# Reading a nanobody interface on a bacterial phosphatase

The binder covered a mostly helical surface of a protein-tyrosine-phosphatase from Chlorobiaceae, together with an adjoining loop. Hydrophobic side chains lay there among charged ones, many of them acidic. All structures and effects on binding described here were computed, and none has been tested by experiment.

Target sequence: MCVKTTEGRCTVCIHVMFICYENICRSPMAEGIFASLLRRHGLLEYFEVSSAGTVAYQEGSTPDERAIASAVRFGVDISSFRASGLDGDDLQLCDWIFVMDHENHRDVSRLLRPEHADKLYLVMDFVDGCAGQEITDPYYGSADGFDRVARDLFMASEQILLRMFDYYPDLALQAEPFETFQRQERSGD

Starting nanobody (VHH): QVQLVESGGGLVQPGGSLRLSCVDSRSTSSPKLMNWYRQAPGKERELVAALIRSGKAAYADSVKGRFTISRDNAKNTVYLQMRDLKPEDTAVYYCNLIYSLFGGDSPWGQGTQVTVSS

Residues are numbered sequentially along each chain, without an antibody numbering scheme. Each mutant was made from the template, meaning the best design up to that point, and compared with it. Substitutions always refer to the binder.

## 1. p.Ser54Arg

When p.Ser54Arg was introduced into the template, predicted binding declined. Ser54, in CDR2, had hydrogen-bonded to target Asp166, whereas arginine found no stable partner. Its charge suited an aspartate, but its side chain was probably too long for the spot. The template was kept.

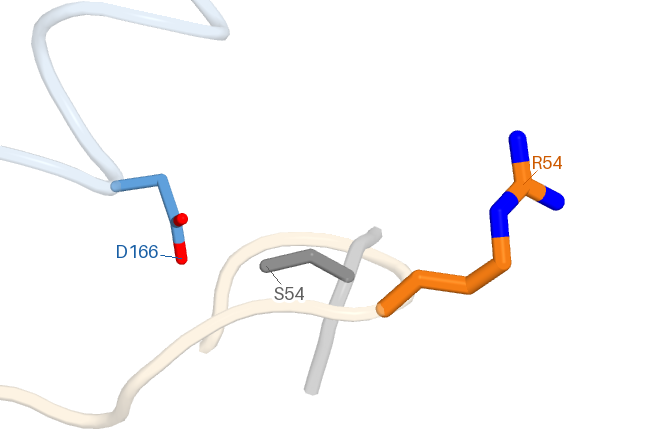
The p.Ser54Arg substitution near target Asp166, with the old side chain in gray, the new one in orange and the target in blue. In every panel, a dashed line is a polar contact in that particular model; the description keeps to bonds found in a majority of the models.

## 2. p.Ala58Pro/p.Leu101Val/p.Gly103Asp

As a result of p.Ala58Pro/p.Leu101Val/p.Gly103Asp, predicted affinity fell sharply, and the binder could not be placed reliably. Ala58 in CDR2 had rested against target Pro169 and Leu173. In CDR3, Leu101 had touched target His41, Glu158, Leu161 and Leu162, while Gly103 grazed target Arg40. A shorter side chain at 101 or restricted backbones at 58 and 103 could have been responsible. None was retained.

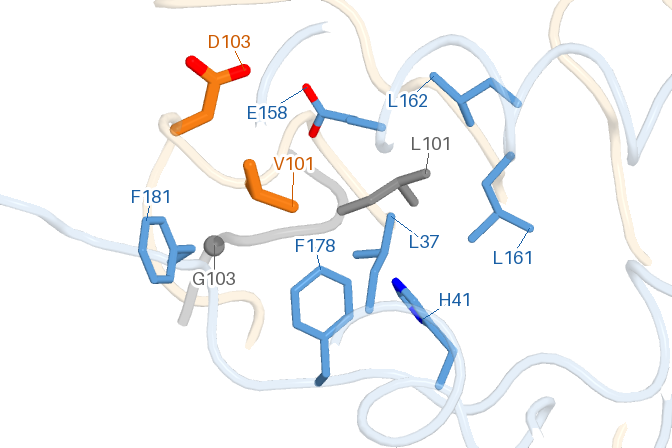
The p.Leu101Val/p.Gly103Asp substitutions with target residues including His41, Glu158, Leu161 and Leu162.

## 3. p.Ile52Lys

Following p.Ile52Lys, the target was expected to be bound far more weakly, and no dependable binding mode emerged. Ile52 in CDR2 had lain against target Phe165 and Ala172. Lysine presumably brought a charge onto a nonpolar patch that could not compensate for it. Isoleucine stayed.

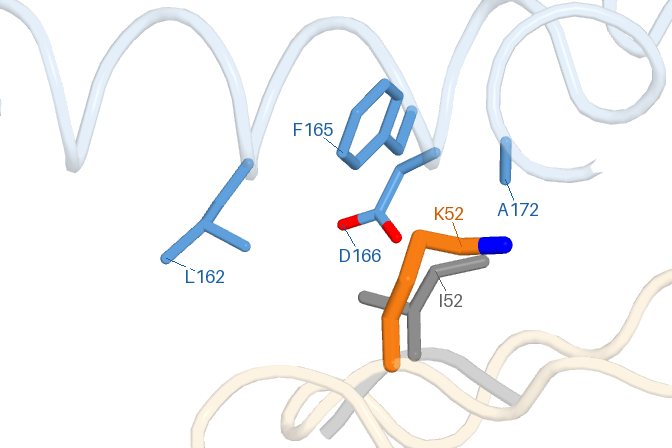
The p.Ile52Lys substitution beside target Leu162, Phe165, Asp166 and Ala172.

## 4. p.Ile52Phe

Modeling suggested that, upon p.Ile52Phe, the binder lost much of its affinity, again with an uncertain placement. Phenylalanine was hydrophobic too, so matching the nonpolar character of target Phe165 and Ala172 seemed insufficient. A broad, flat ring may not have fitted where branched isoleucine had. The mutant was dropped.

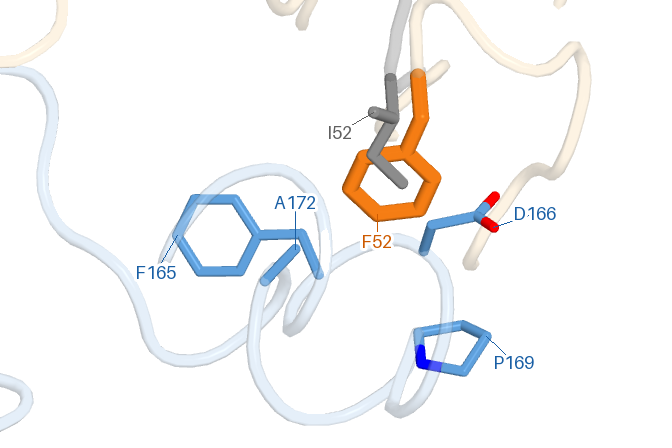
The p.Ile52Phe substitution beside target Phe165, Asp166, Pro169 and Ala172.

## 5. p.Lys32Val/p.Ala58Glu/p.Ser106Trp

Versus the template, p.Lys32Val/p.Ala58Glu/p.Ser106Trp was predicted to bind far worse and yielded no trustworthy complex. Valine could not replace the salt bridge from Lys32, in CDR1, to target Glu158. Glutamate put a charge where Ala58 had met target Pro169 and Leu173, and tryptophan added bulk where Ser106, in CDR3, had touched target Phe178. These effects could not be separated, and all three substitutions were discarded.

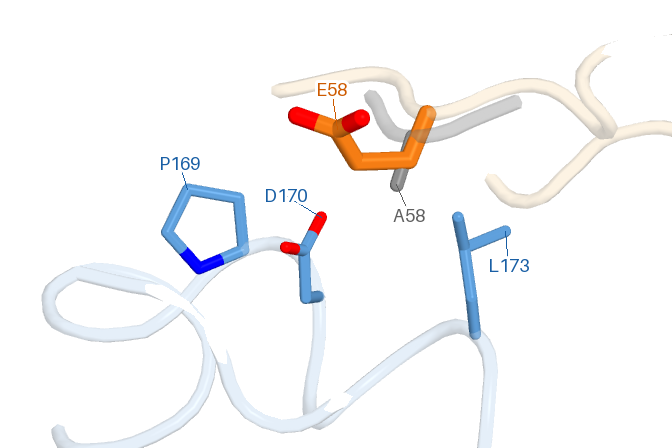
The p.Ala58Glu substitution near target Pro169, Asp170 and Leu173.

## 6. p.Ser100Arg

When p.Ser100Arg was introduced, modeled binding weakened. Ser100 in CDR3 had hydrogen-bonded to target Glu158, which arginine only brushed. The salt bridge between binder Lys32 and that glutamate also disappeared. The added positive charge may have disturbed an existing pair without forming its own. Serine remained.

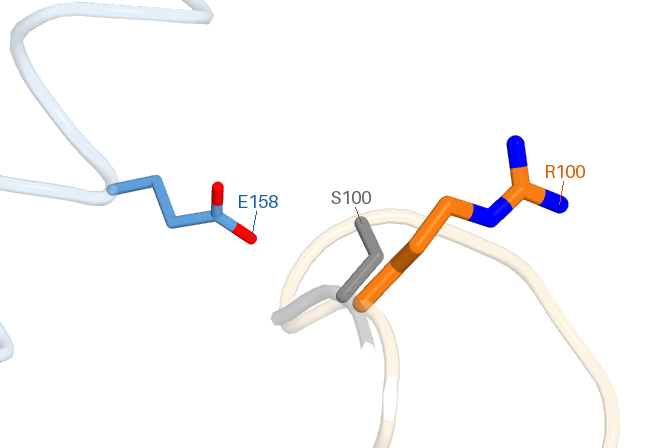
The p.Ser100Arg substitution next to target Glu158.

## 7. p.Gly103Pro

As a result of p.Gly103Pro, computed affinity decreased greatly. Both residues made only glancing contact with target Arg40, but the mutant lost the salt bridge from binder Lys32 to target Glu158. Proline restricts the backbone, so it may have reshaped CDR3, with consequences beyond its own position. It was not adopted.

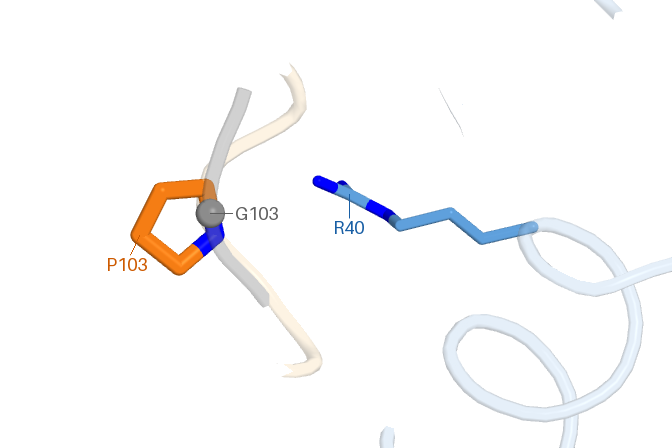
The p.Gly103Pro substitution next to target Arg40.

## 8. p.Ser54Asp/p.Ser100Gly/p.Leu101Lys

Following p.Ser54Asp/p.Ser100Gly/p.Leu101Lys, the target was predicted to be bound much less well, and the binder's position became uncertain. Aspartate would have faced a like charge in target Asp166, glycine lacked the hydroxyl that had bonded to target Glu158, and lysine replaced a leucine nestled against target Leu161 and Leu162. Any of these could have hurt. The template stood.

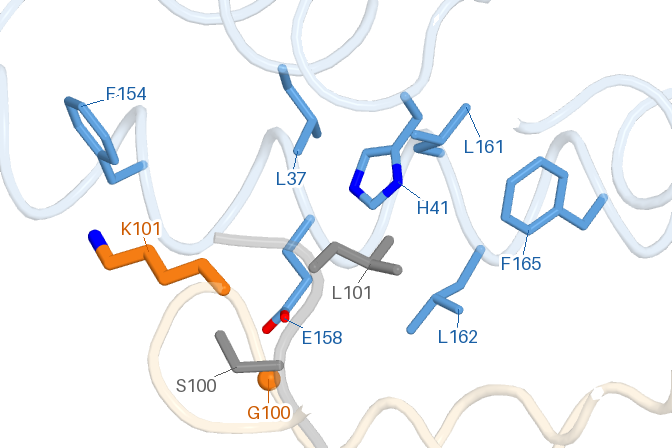
The p.Ser100Gly/p.Leu101Lys substitutions, laid onto the template's pose, with target residues including His41, Glu158, Leu161 and Leu162.

## 9. p.Asp105Glu

Modeling suggested that, upon p.Asp105Glu, the binder retained about the same affinity. Asp105 in CDR3 had leaned on target Glu179, while the longer glutamate just reached target Phe178. Neither contact appeared to matter much, and aspartate was kept.

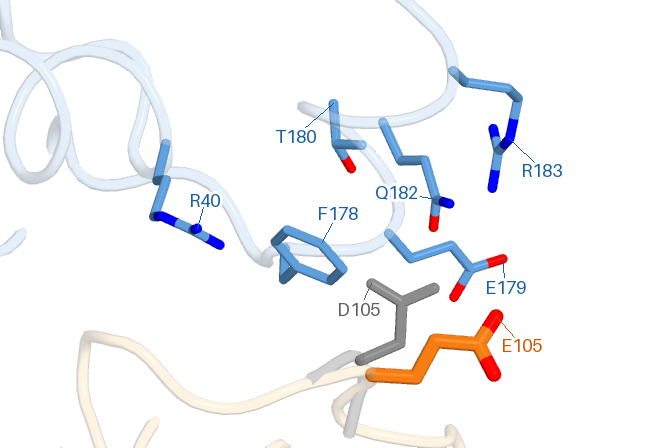
The p.Asp105Glu substitution with target residues including Phe178, Glu179 and Thr180.

## 10. p.Ile52His

Versus the template, p.Ile52His was expected to bind far worse, with no convincing pose. Like lysine and phenylalanine, histidine proved a poor stand-in for isoleucine against target Phe165 and Ala172. Together, these mutants suggested a need for both aliphatic character and a compact shape. Ile52 was retained.

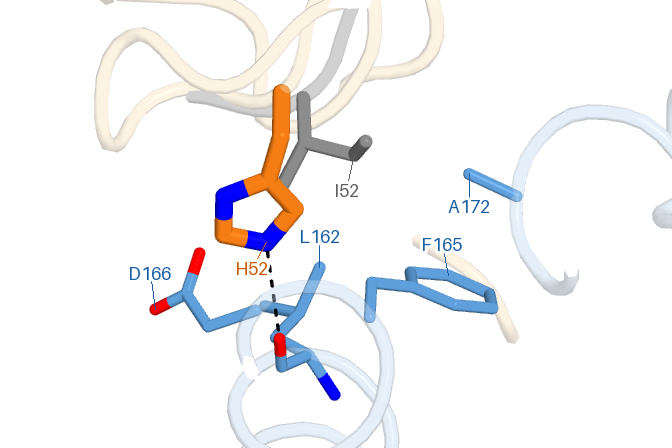
The p.Ile52His substitution beside target Leu162, Phe165, Asp166 and Ala172.

## 11. p.Phe102Trp

When p.Phe102Trp was introduced, predicted binding improved. Phe102 in CDR3 had contacted target Leu37, Phe154 and Glu158. Tryptophan kept the first two and extended to target Ile33, Ser36 and Arg40. It also hydrogen-bonded to the backbone of target Phe154 and, through its own backbone, to target Arg40. The larger indole probably filled this site more fully while supplying a hydrogen-bond donor that phenylalanine lacked. This mutant became the template.

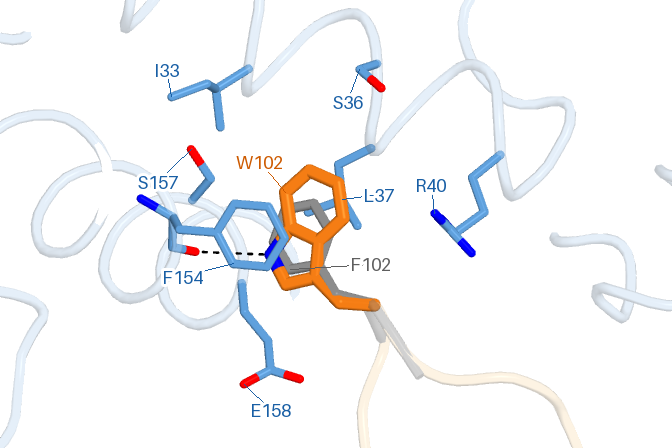
The p.Phe102Trp substitution among target Ile33, Ser36, Leu37, Arg40, Phe154, Ser157 and Glu158.

## 12. p.Ser54Asn

As a result of p.Ser54Asn, predicted affinity decreased. Asparagine preserved the hydrogen bond to target Asp166 and also pressed against that residue, so the contacts did not explain the loss. Serine's smaller size may have mattered, and it stayed.

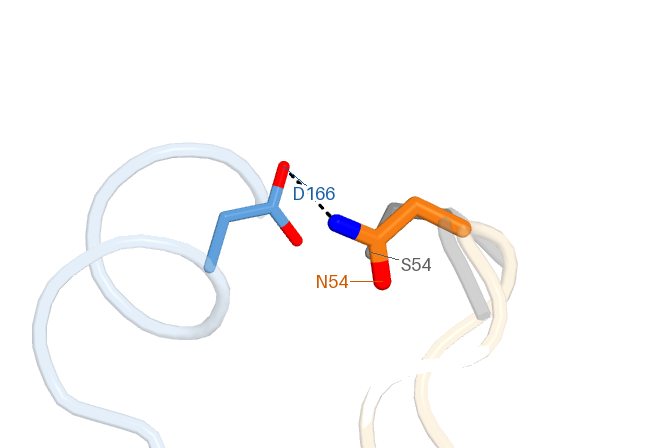
The p.Ser54Asn substitution next to target Asp166.

## 13. p.Ser100Asp/p.Leu101Phe/p.Gly103Arg

Following p.Ser100Asp/p.Leu101Phe/p.Gly103Arg, the target was expected to be bound better. Phe101 kept leucine's backbone hydrogen bonds to target His41 and Glu158 and its packing against those residues, Leu161, Leu162 and Phe165. Asp100 traded serine's hydrogen bond for a like charge near target Glu158, and Arg103 skimmed target Phe178 where glycine had lacked a steady partner.

Elsewhere, binder Trp102 gained a hydrogen bond to target Ser157, and binder Lys56 settled against target Asp166. The new ring may have filled its site better, but no substitution could be credited alone. All three entered the template.

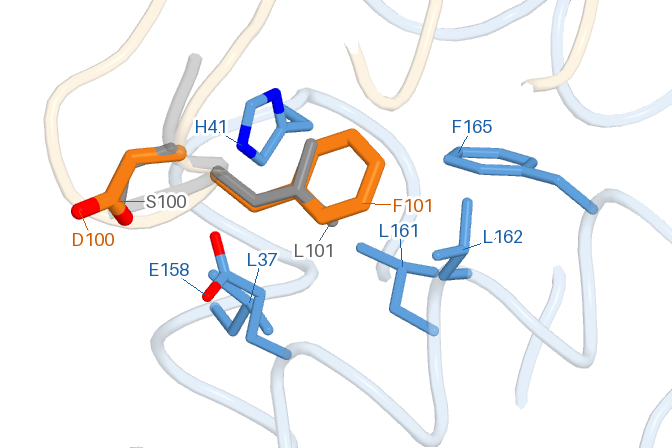
The p.Ser100Asp/p.Leu101Phe substitutions with target Leu37, His41, Glu158, Leu161, Leu162 and Phe165.

## 14. p.Gly104Ile/p.Asp105Glu

Modeling suggested that, upon p.Gly104Ile/p.Asp105Glu, the binder lost affinity. Ile104 in CDR3 sat against target Phe178, which glycine had scarcely reached, and framework Trp108 gained a hydrogen bond to target Glu179. Position 105, however, lost its contact with target Pro177. Because p.Asp105Glu had been neutral in an earlier template, suspicion fell on isoleucine stiffening the loop, though this was unproven. Neither was kept.

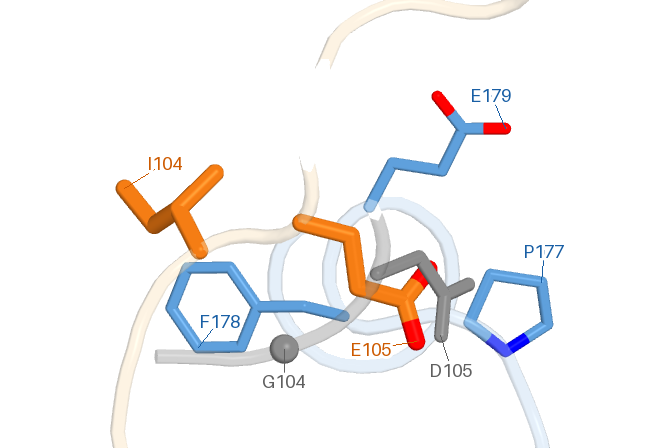
The p.Gly104Ile/p.Asp105Glu substitutions near target Pro177, Phe178 and Glu179.

## 15. p.Ala58His

Versus the template, p.Ala58His was predicted to bind far worse. Histidine still touched target Pro169 and Leu173 and added a hydrogen bond to the backbone of that proline. However, binder Ala50 lost contact with target Ala172, and binder Ile52 and Lys56 both left target Pro169. The larger side chain apparently propped CDR2 away from the surface, so alanine was retained.

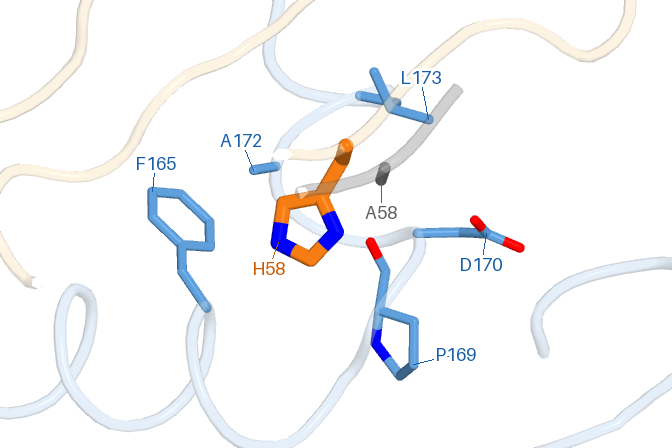
The p.Ala58His substitution with target Phe165, Pro169, Asp170, Ala172 and Leu173.

## 16. p.Asp100Ser

When p.Asp100Ser was introduced, modeled binding held steady. Serine restored the hydrogen bond to target Glu158 and removed the like charge. Binder Phe101 gained contact with target Leu37 and binder Trp102 with target Glu158, while binder Asp105 left target Pro177. The earlier triple mutant therefore seemed to owe its gain to position 101, 103 or both. The template kept Asp100.

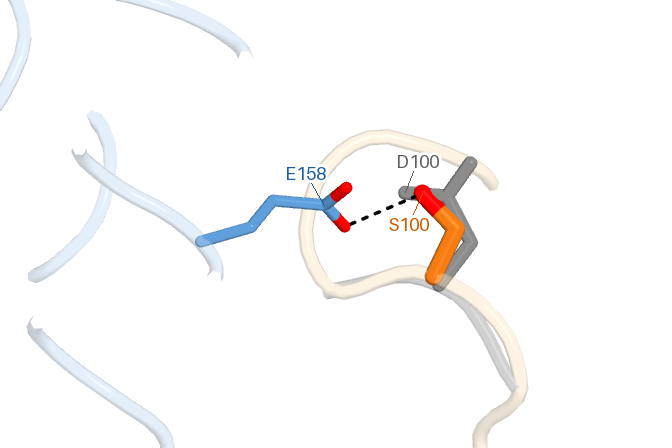
The p.Asp100Ser substitution next to target Glu158.

## 17. p.Asp100Glu/p.Arg103Gly

As a result of p.Asp100Glu/p.Arg103Gly, predicted affinity increased. Glu100 still placed a like charge near target Glu158 but now also packed against it. Gly103 exchanged arginine's faint contact with target Phe178 for a backbone hydrogen bond to target Arg40.

Binder Ile52, Asn96 and Phe101 gained contacts with target Ala172, Pro177 and Leu37, respectively, while binder Asp105 left target Pro177. The loop may have seated more snugly, although the two contributions were not separated. Both were carried into the template.

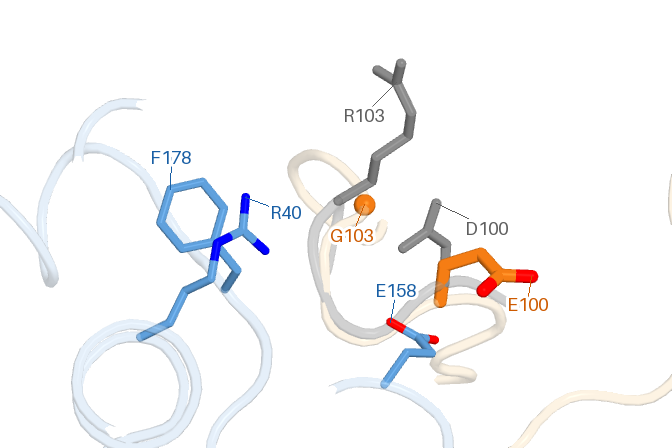
The p.Asp100Glu/p.Arg103Gly substitutions with target Arg40, Glu158 and Phe178.

## 18. p.Ser54Ile

Following p.Ser54Ile, the target was expected to be bound far more weakly. Isoleucine could not reproduce serine's hydrogen bond to target Asp166 and made no lasting contact in its place. Taken with arginine and asparagine, this suggested that the position needed to be both small and polar. Serine was kept.

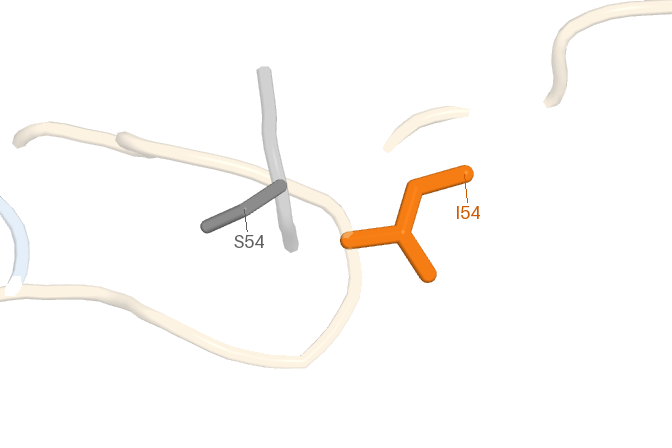
The p.Ser54Ile substitution, with the template laid onto the mutant's pose and no target residue near enough to be drawn.

## The best design and what the target favored

The best design was mutant 17, which differed from the start by p.Ser100Glu/p.Leu101Phe/p.Phe102Trp. It was predicted to bind far better than the starting nanobody, and its interface was modeled with confidence.

Final sequence: QVQLVESGGGLVQPGGSLRLSCVDSRSTSSPKLMNWYRQAPGKERELVAALIRSGKAAYADSVKGRFTISRDNAKNTVYLQMRDLKPEDTAVYYCNLIYEFWGGDSPWGQGTQVTVSS

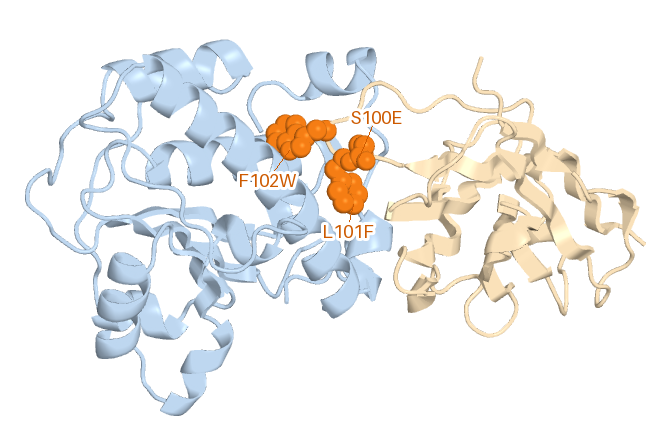
The whole final complex, with the target in pale blue, the binder in pale orange and the side chains that differ from the start as orange spheres.

The predictions favored large aromatic side chains in CDR3. Tryptophan at 102, the only substitution shown to help on its own, lay against target Ile33, Leu37 and Phe154. Phenylalanine at 101 covered target Leu161, Leu162 and Phe165, although its benefit was never isolated. Their backbones, with that of Gly103, formed hydrogen bonds to a group comprising target Arg40, His41 and Glu158. Binder Lys32 paired with that same glutamate, while binder Asn96, Ile98 and Trp108 rested on target Pro177.

In CDR2, the predictions favored a close fit: branched, aliphatic isoleucine at 52 against target Phe165 and Ala172, small polar serine at 54 for target Asp166, and little alanine at 58 against target Pro169 and Leu173. Position 100 accepted serine or an acidic residue, and position 105 accepted either acid in the starting design.

The modeled results argued against rings or lysine at 52, larger residues at 54 and 58, proline at 103 and arginine at 100. Neither an opposite charge nearby nor an extra hydrogen bond guaranteed a predicted gain, especially when neighboring contacts were lost.